# Nanobody variants against a CoA-binding domain-containing protein

The target is a CoA-binding domain-containing protein: MQNPTQDTMRELLENAKSIAVVGLSDKEDRTSFQIAKAMQQEGYKIIPVNPTVDEVLGEKSYNTLAEVEESIDIINVFRRPEHLVEVAEDALNTNCKVFWAQQGIVNEEADELLKENEFTVIMDSCIKVVHAVTVGK

The starting nanobody, numbered sequentially rather than by an antibody scheme: EVQLVESGGGLVQAGGSLRLSCAASGFTVRLSLVGWYRQAPGKQRVVVASIFFTKTPNYPDSVKGRFTISRDNAKNTVYLQMNSLKPEDTAVYYCAKVLRLPNREYTHWGQGTQVTVSS

Computed backbone of the complex, before any changes:
């Protein structure tokens, strides 16, 4: 599997307004919280998706991606690699076609499934870092 | 390019069975939404079975329990096992790949195979 070019990732971030964050923790010391908070501070609407929490960063948390009624421009995922196929299946039921798994998270089957169904797929990449070196430079 | 080629149709007596095959190329059957549809004379095409990835296959009530969709991922082929056939199952059967995009679906059709169920 291979990520898009840095220019493509920059365009995705420049054009996006909303980011659904799957596996967003409400605990402030967790990477998912810190990255989502940083992206919120950059002006993105954060849509938490985590059935174990009611609210994160001042936003209502949804149990599943399918329940999100709002527009989603990027699906950002903080779930262990063995759960990524299930998240990918849920993503296929949304209008969003951008799937972005955090640094350290890779699943070849999820990559194949999503690409066969017209997704742009980014894995093993921190959205905050990419934003800083593209949009923020 | 996407191609789907159906085979296995024919004439069968009521109560009989047929197995249809759909050889696919240009896409991966395992990773795609694939369905069997049928079109009786003068009627619209309607879905009779669909299979997608790891999801449980779907069937309308009119064929549930009698028809089974399956696939052989190594051969990139989808099957429709039709049991307890009735005259009302007479139709041209099509294999299709369905691609969902925002606000639109694209469907790639095979050429179809005739199934005729005699009284």
């Amino acid at each position: 599997m291979q990520n898009p070019t840095q220019d493509t990732m920059r365009e995705l971030l420049e054009n996006a307004k909303s980011i659904a964050v799957v596996g967003l923790s409400d605990k402030e010391d967790r990477t998912s919280f810190q990255i989502a908070k940083a992206m919120q501070q950059e002006g993105y609407k954060i849509i938490p998706v985590n059935p174990t929490v009611d609210e994160v960063l001042g936003e209502k948390s949804y149990n599943t991606l399918a329940e999100v009624e709002e527009s989603i421009d990027i699906i950002n995922v903080f779930r262990r690699p063995e759960h990524l196929v299930e998240v990918a299946e849920d993503a296929l039921n949304t209008n969003c076609k951008v799937f972005w798994a955090q640094q350290g998270i890779v699943n070849e089957e999820a990559d194949e499934l999503l690409k066969e169904n017209e997704f742009t797929v980014i894995m093993d990449s921190c959205i905050k870092v990419v934003h800083a070196v593209t949009v923020g430079k | 390019e996407v191609q789907l080629v159906e085979s296995g149709g024919g004439l069968v007596q009521a109560g009989g069975s047929l197995r249809l095959s759909c050889a696919a190329s240009g896409f991966t059957v395992r990773l795609s939404l694939v369905g069997w549809y049928r079109q009786a004379p003068g009627k619209q095409r309607v879905v009779v079975a669909s299979i997608f990835f790891t999801k449980t296959p779907n069937y309308p009530d009119s064929v549930k329990g009698r028809f089974t969709i399956s696939r052989d991922n190594a051969k990139n082929t989808v099957y429709l096992q039709m049991n307890s056939l009735k005259p009302e199952d007479t139709a041209v059967y099509y294999c299709a790949k369905v691609l969902r995009l925002p606000n639109r679906e694209y469907t790639h059709w095979g050429q179809g195979t005739q199934v005729t169920v005699s009284s």

Every structure and binding outcome described here is predicted by computation rather than measured.

## CDR1 and its partner loops

The first variant is p.Arg30Phe/p.Leu99Ile. In the starting design, our initial baseline, Arg30 of CDR1 forms a salt bridge with target Glu109, and Leu99 of CDR3 rests against target Glu118. The variant is predicted to bind less tightly than the baseline. It has no reliable placement on the target, so its contacts are unknown. Losing a positive charge beside a glutamate may hurt, but the two effects cannot be separated.

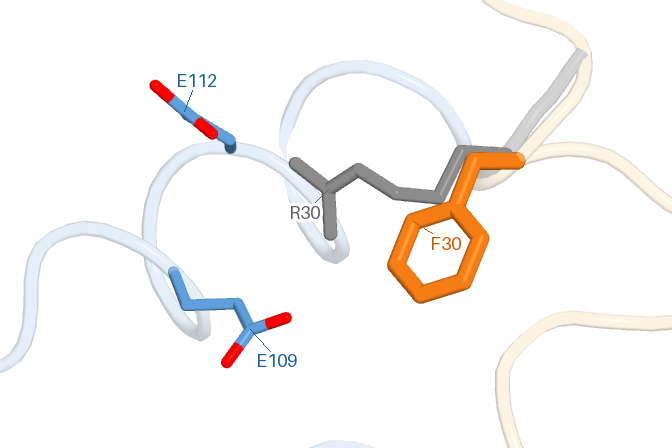
The p.Arg30Phe site, overlaid on the baseline pose, with the old side chain gray, the new one orange, and target Glu109 and Glu112 blue. Each close-up shows one of several predicted models, with close polar atoms joined by dashes; some don't hold up in repeat predictions, and the text doesn't count them.

In p.Ser32Asn/p.Phe53Gly, the original serine only grazes target Glu116, while Phe53 of CDR2 lies against target Val85, Glu89 and Leu113. The predicted outcome is a steep decline in binding, and no dependable complex emerges. Removing the ring probably uncovers a hydrophobic patch, although Asn32 may contribute.

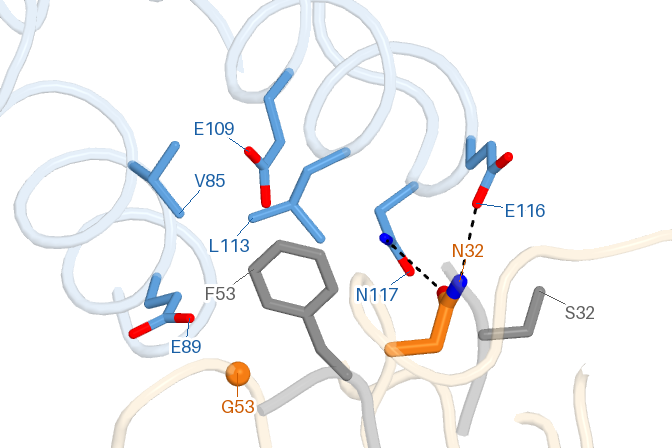
The p.Ser32Asn/p.Phe53Gly sites with target Val85, Glu89, Glu109, Leu113, Glu116 and Asn117.

The variant p.Phe52Leu/p.Arg104Gly replaces a CDR2 ring that touches target Leu92 and a CDR3 arginine with no stable contact. This form is predicted to grip the target more tightly, and it becomes the baseline.

Leu52 reaches target Glu89 as well as Leu92, and Gly104 brushes target Asn95. Binder Thr54 gains a backbone hydrogen bond with target Glu89, Lys55 a salt bridge with target Asp90, and Arg100 contact with target Asn93. Meanwhile, binder Lys97 loses its salt bridge to target Glu116, and Leu101 leaves target Glu118. The smaller leucine may let CDR2 settle closer, though this pair alone cannot establish that.

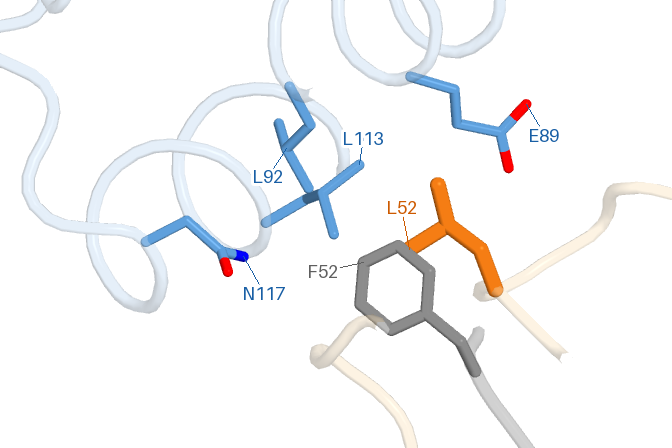
The p.Phe52Leu site with target Glu89, Leu92, Leu113 and Asn117.

Next comes p.Leu31Tyr/p.Leu52Thr. Leu31 of CDR1 nestles among target Glu112, Leu113 and Glu116 and makes a backbone hydrogen bond with target Asn117, while Leu52 meets target Glu89 and Leu92. With these mutations, the binder is expected to hold on far more loosely than the baseline. Its position is uncertain. Tyrosine may be too bulky, and threonine too short and polar to replace leucine.

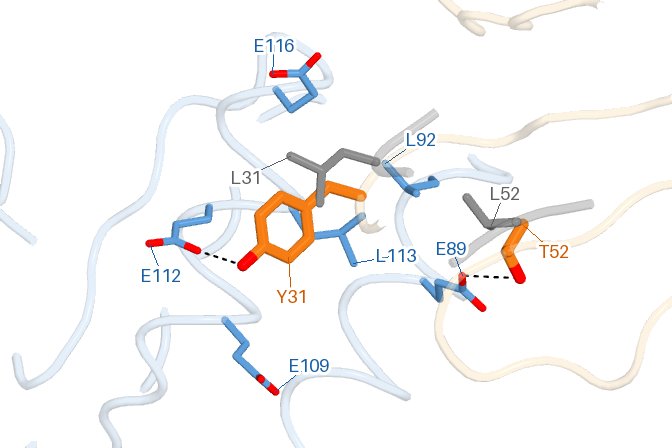
The p.Leu31Tyr/p.Leu52Thr sites with target Glu89, Leu92, Glu112, Leu113 and Glu116.

The single mutation p.Leu31Phe changes only the leucine beside target Glu112, Leu113 and Glu116. The computed verdict is greatly reduced binding. Phe31 keeps the leucine's contacts and adds target Glu109, and binder Lys97 regains target Glu116. However, Arg30 loses a salt bridge that it makes with target Glu112 in the baseline, and Arg100 leaves target Asn93. The larger ring may shift the binder, a reminder that touching more residues need not mean fitting better.

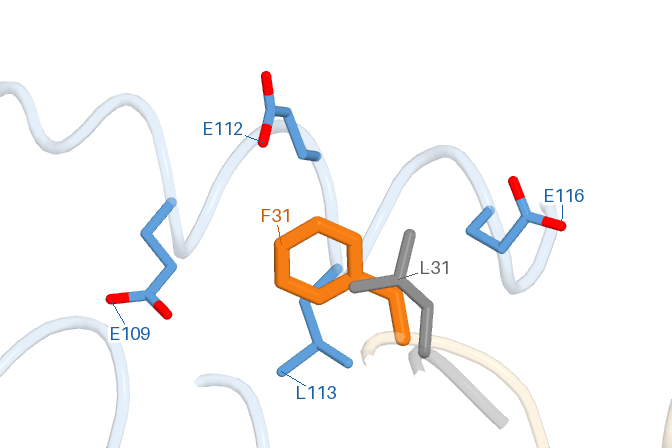
The p.Leu31Phe site with target Glu109, Glu112, Leu113 and Glu116.

In p.Leu31Asn/p.Thr54Phe, the same leucine changes together with the CDR2 threonine that hydrogen-bonds to target Glu89. The modelled complex is much weaker than the baseline and has no well-defined arrangement. Asparagine is close to leucine in size but polar, and phenylalanine lacks threonine's hydroxyl, so either could be responsible.

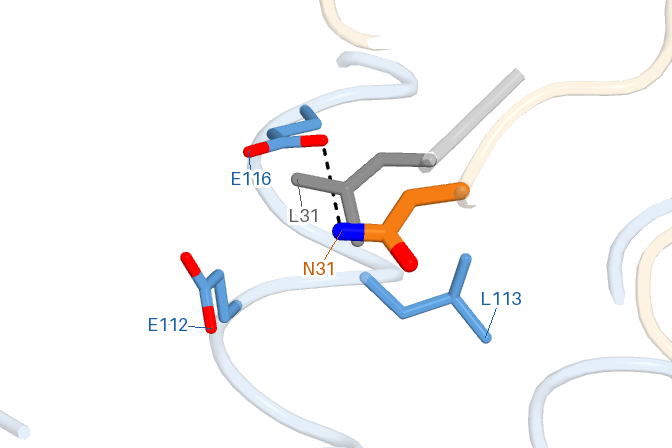
The p.Leu31Asn site with target Glu112, Leu113 and Glu116.

## CDR3 and the edges of the interface

The variant p.Arg100His/p.Leu101Ala alters neighbors in CDR3. Arg100 lies along target Asn93 and Thr94 and has a backbone hydrogen bond with target Lys97, while Leu101 has one with target Asn95. The prediction is a sharp decline in binding, with no trustworthy placement. Backbone bonds can survive substitution in principle, but these shorter side chains may no longer hold the loop in position to make them.

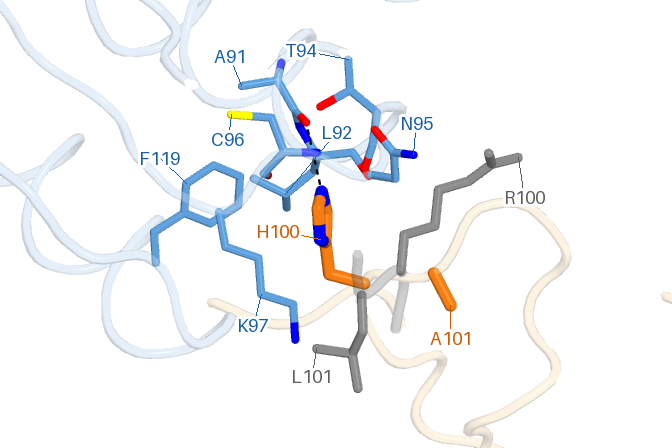
The p.Arg100His/p.Leu101Ala sites with target Leu92, Thr94, Asn95 and Lys97.

In p.Thr28Ser/p.Tyr106Lys, the original CDR1 threonine makes a backbone hydrogen bond with target Glu116, and the CDR3 tyrosine has no lasting contact. This form is predicted to grip more tightly, so both mutations are carried forward. Ser28 keeps the bond and Lys106 finds no steady partner, so the contacts do not explain the gain. Extra positive charge may suit this acidic surface.

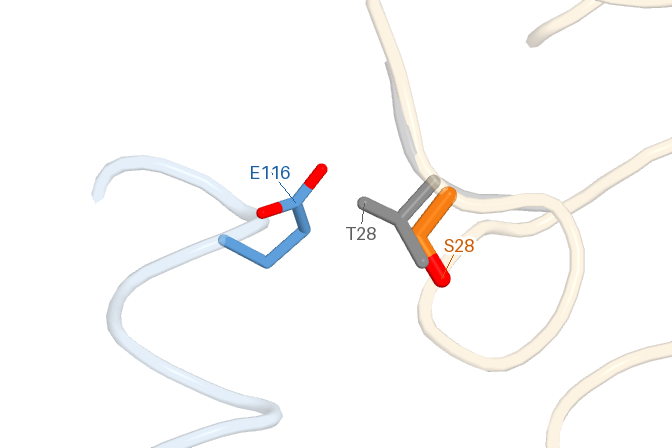
The p.Thr28Ser site with target Glu116.

The variant p.Phe53Val/p.Pro102Thr replaces the ring that now spans target Val85, Glu89, Glu109 and Leu113, along with a CDR3 proline resting on target Lys97. The binder is then expected to grip far more loosely than the baseline. Val53 retains target Val85 and Leu113 but reaches neither glutamate, although Thr54 now presses against target Glu89. Thr102 only skims target Asn95 and Lys97. Thinner packing at both mutated sites is a likely cause.

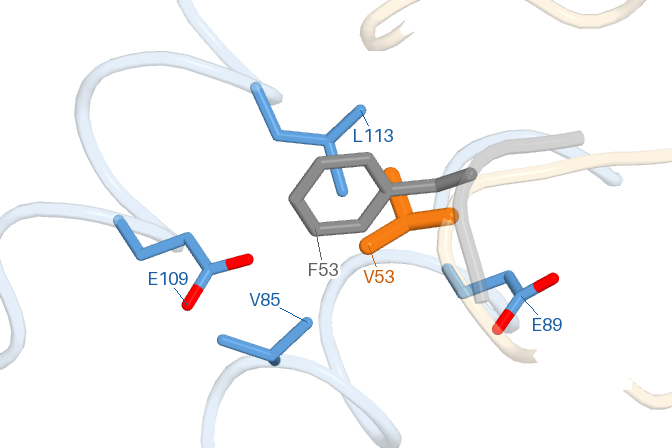
The p.Phe53Val site with target Val85, Glu89, Glu109 and Leu113.

Within CDR1, p.Ser28Thr/p.Ser32Asp changes Ser28, with its backbone bond to target Glu116, and Ser32, which lightly touches target Glu116 and Asn117. The predicted verdict is much weaker binding, and the binder's orientation is unresolved. Earlier baselines accommodate Thr28, so repulsion between Asp32 and target Glu116 is the stronger suspect, though it is not tested alone.

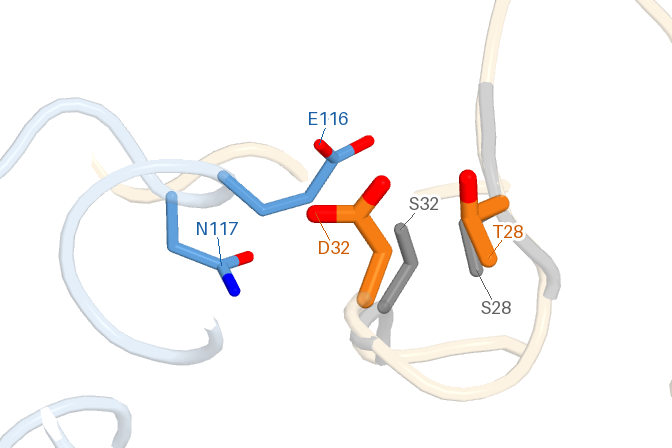
The p.Ser28Thr/p.Ser32Asp sites, overlaid on the baseline pose, with target Glu116 and Asn117.

## CDR2 against the target helices

The mutation p.Leu52Phe restores the starting residue where leucine contacts target Glu89 and Leu92. In the prediction, this variant looks like a far worse binder than the baseline. Phe52 touches target Leu92 and Leu113, and Arg30 regains its salt bridge with target Glu109. Gone are Thr54's backbone bond with target Glu89, Lys55's salt bridge with target Asp90, and Arg100's contact with target Asn93.

These are the same contacts that appear with p.Phe52Leu/p.Arg104Gly. Reversing one mutation isolates the value of Leu52, and suggests that its size lets other binder residues reach their partners.

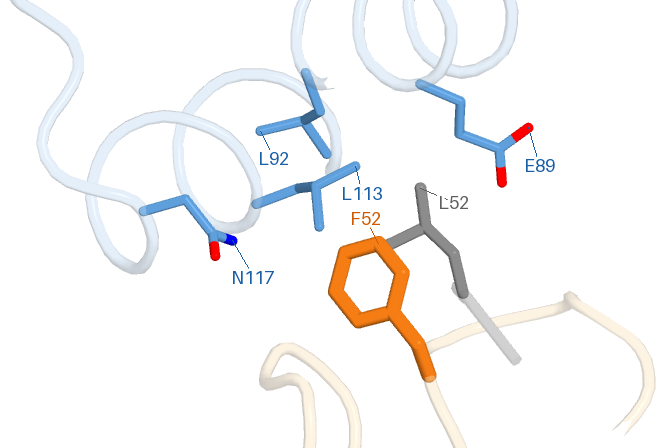
The p.Leu52Phe site with target Glu89, Leu92, Leu113 and Asn117.

The variant p.Phe53Tyr/p.Lys55Leu adds a hydroxyl to the ring over target Val85 and Leu113, and replaces a lysine that leans on target Glu89 and pairs with Asp90. It is predicted to bind less tightly than the baseline. Tyr53 preserves the ring's contacts and adds a hydrogen bond to target Glu109. Leu55 still touches target Glu89 but cannot form a salt bridge, and Pro102 leaves target Lys97. The lost charge may outweigh the new bond.

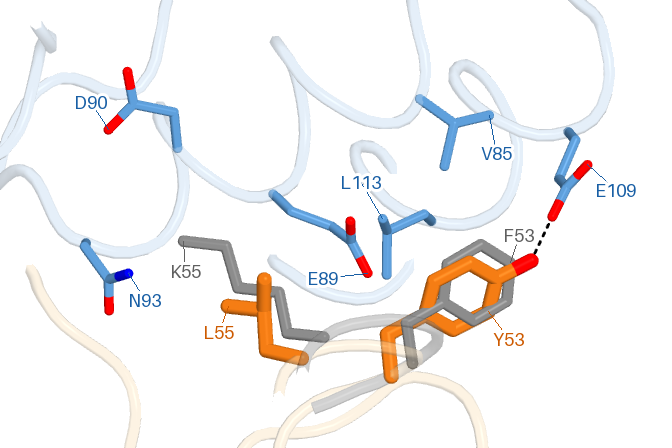
The p.Phe53Tyr/p.Lys55Leu sites with target Val85, Glu89, Asp90, Glu109 and Leu113.

With p.Leu31Asp/p.Leu52Lys, charges replace the leucines whose partners include target Leu113 and Leu92, respectively. The computed outcome is a large drop in binding, with no convincing complex. Both charges would probably be costly to bury against hydrophobic residues, and Asp31 would also face target Glu112 and Glu116.

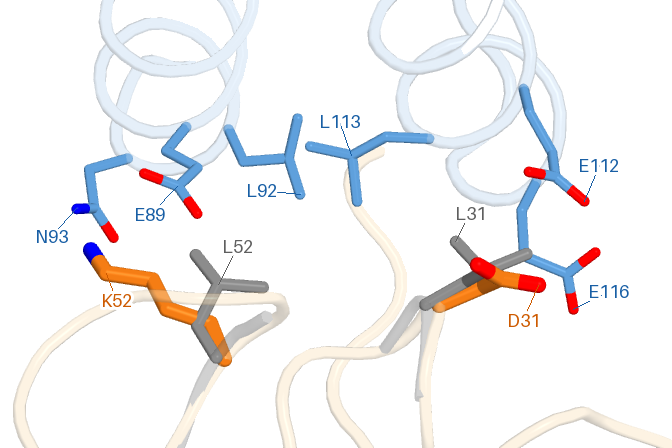
The p.Leu31Asp/p.Leu52Lys sites, overlaid on the baseline pose, with target Glu89, Leu92, Glu112, Leu113 and Glu116.

The mutation p.Lys55Arg exchanges the lysine touching target Glu89 and Asp90 for another positive residue. This form is predicted to grip more tightly and becomes the baseline. Arg55 keeps the lysine's contacts, adds a salt bridge with target Glu89, and hydrogen-bonds to the backbone of target Glu86. Its broad guanidinium group can engage several oxygens at once, which probably explains the gain.

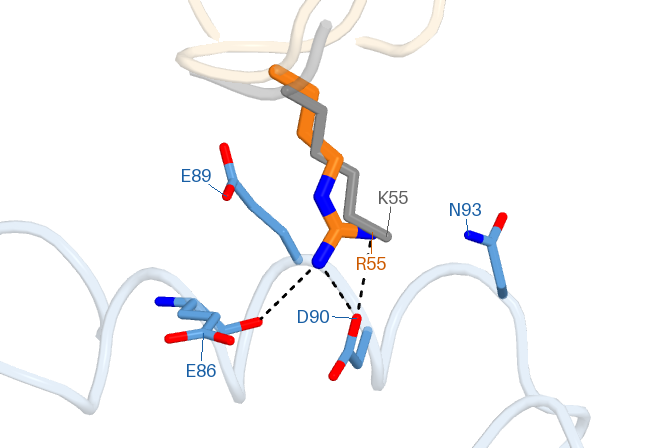
The p.Lys55Arg site with target Glu86, Glu89, Asp90 and Asn93.

In p.Phe53Tyr/p.Thr54Trp, the ring over target Val85 and Leu113 changes alongside the threonine bonded to target Glu89. The binder is now expected to hold the target far more loosely than the baseline, and it cannot be placed reliably. Tyr53 still permits a defined complex when paired with Leu55, which casts suspicion on tryptophan's bulk and the loss of threonine's hydroxyl.

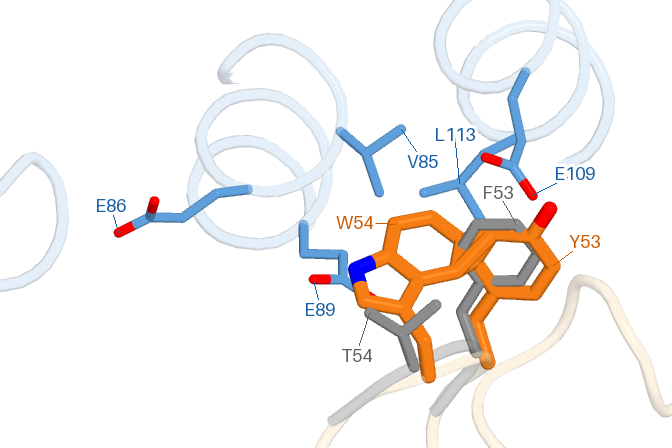
The p.Phe53Tyr/p.Thr54Trp sites, overlaid on the baseline pose, with target Val85, Glu86, Glu89, Glu109 and Leu113.

## CDR3 along the target loop

The variant p.Thr56Pro/p.Arg100Tyr replaces a CDR2 threonine with no stable contact, together with the arginine that lies on target Asn93 and Thr94. That arginine also hydrogen-bonds to the Asn93 backbone and has a backbone bond with target Lys97. The predicted verdict is improved binding, and both mutations join the baseline.

Tyr100 rests on target Asn93 and Asn95 and keeps the bond with target Lys97. Binder Leu101 and Gly104 gain backbone hydrogen bonds with target Asn95, and Lys106 forms a salt bridge with target Glu118. Tyrosine may seat CDR3 better, although Pro56, still without a steady contact, could help by stiffening CDR2.

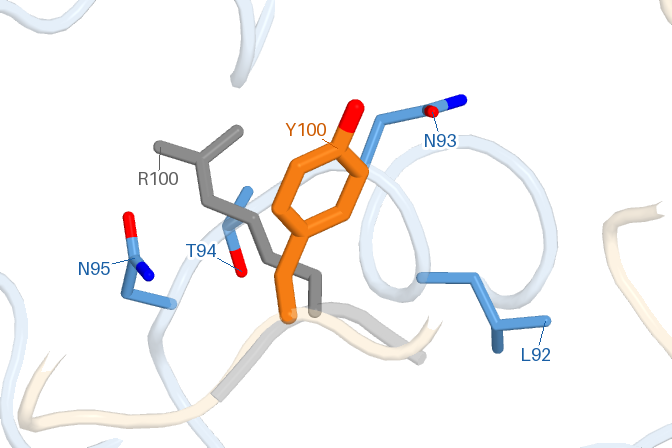
The p.Arg100Tyr site with target Leu92, Asn93, Thr94 and Asn95.

In p.Tyr100His/p.Lys106Pro, the residues replaced are the tyrosine against target Asn93 and Asn95 and the lysine paired with target Glu118. As modelled, this variant looks like a much poorer binder than the baseline. His100 touches target Leu92 instead and lacks the backbone bond with target Lys97, while Pro106 has no steady partner. Leu52 loses target Glu89, and Leu99 loses target Asn117 and Glu118. The smaller ring, the missing charge or proline's constrained backbone could each displace CDR3.

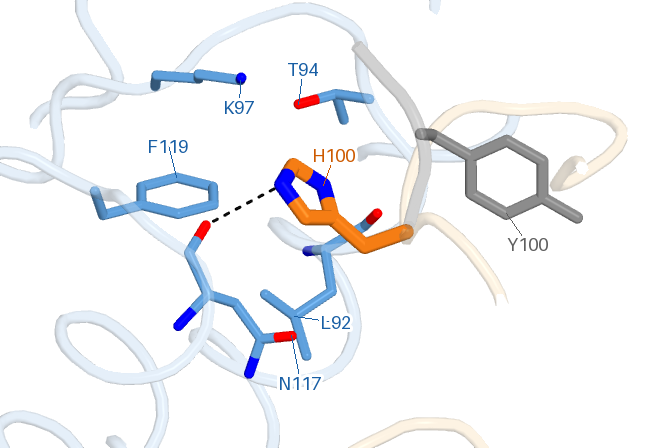
The p.Tyr100His site, with the baseline binder overlaid on the variant's pose, beside target Leu92, Thr94, Lys97, Asn117 and Phe119.

## The whole interface

The best design carries p.Thr28Ser/p.Phe52Leu/p.Lys55Arg/p.Thr56Pro/p.Arg100Tyr/p.Arg104Gly/p.Tyr106Lys. It is predicted to bind far better than the start, with a confidently modelled interface.

Its sequence is: EVQLVESGGGLVQAGGSLRLSCAASGFSVRLSLVGWYRQAPGKQRVVVASILFTRPPNYPDSVKGRFTISRDNAKNTVYLQMNSLKPEDTAVYYCAKVLYLPNGEKTHWGQGTQVTVSS

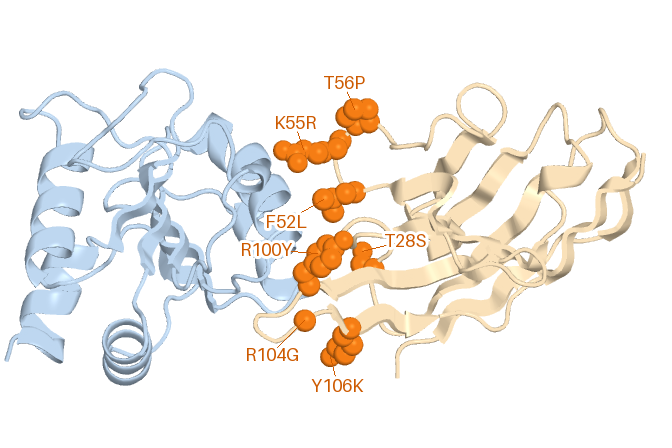
The final complex, with the target pale blue, the binder pale orange, and side chains that differ from the start as orange spheres.

The predictions favor closely fitted hydrophobic side chains over target Val85, Leu92 and Leu113, with positive charges meeting the surrounding acids. Single mutations give the firmest guidance: leucine rather than phenylalanine at binder positions 31 and 52, and arginine rather than lysine at 55.

Paired mutations more tentatively favor phenylalanine at 53, a small hydrogen-bonding threonine at 54, and tyrosine at 100, with the CDR3 backbone bonded to target Asn95 and Lys97. Binder Arg30 and Lys106 supply charges for target Glu112 and Glu118. The same predictions argue against bulky or polar replacements for Leu31 and Leu52, a small residue at 53, a large ring at 54, histidine at 100, and acidic side chains near target Glu116.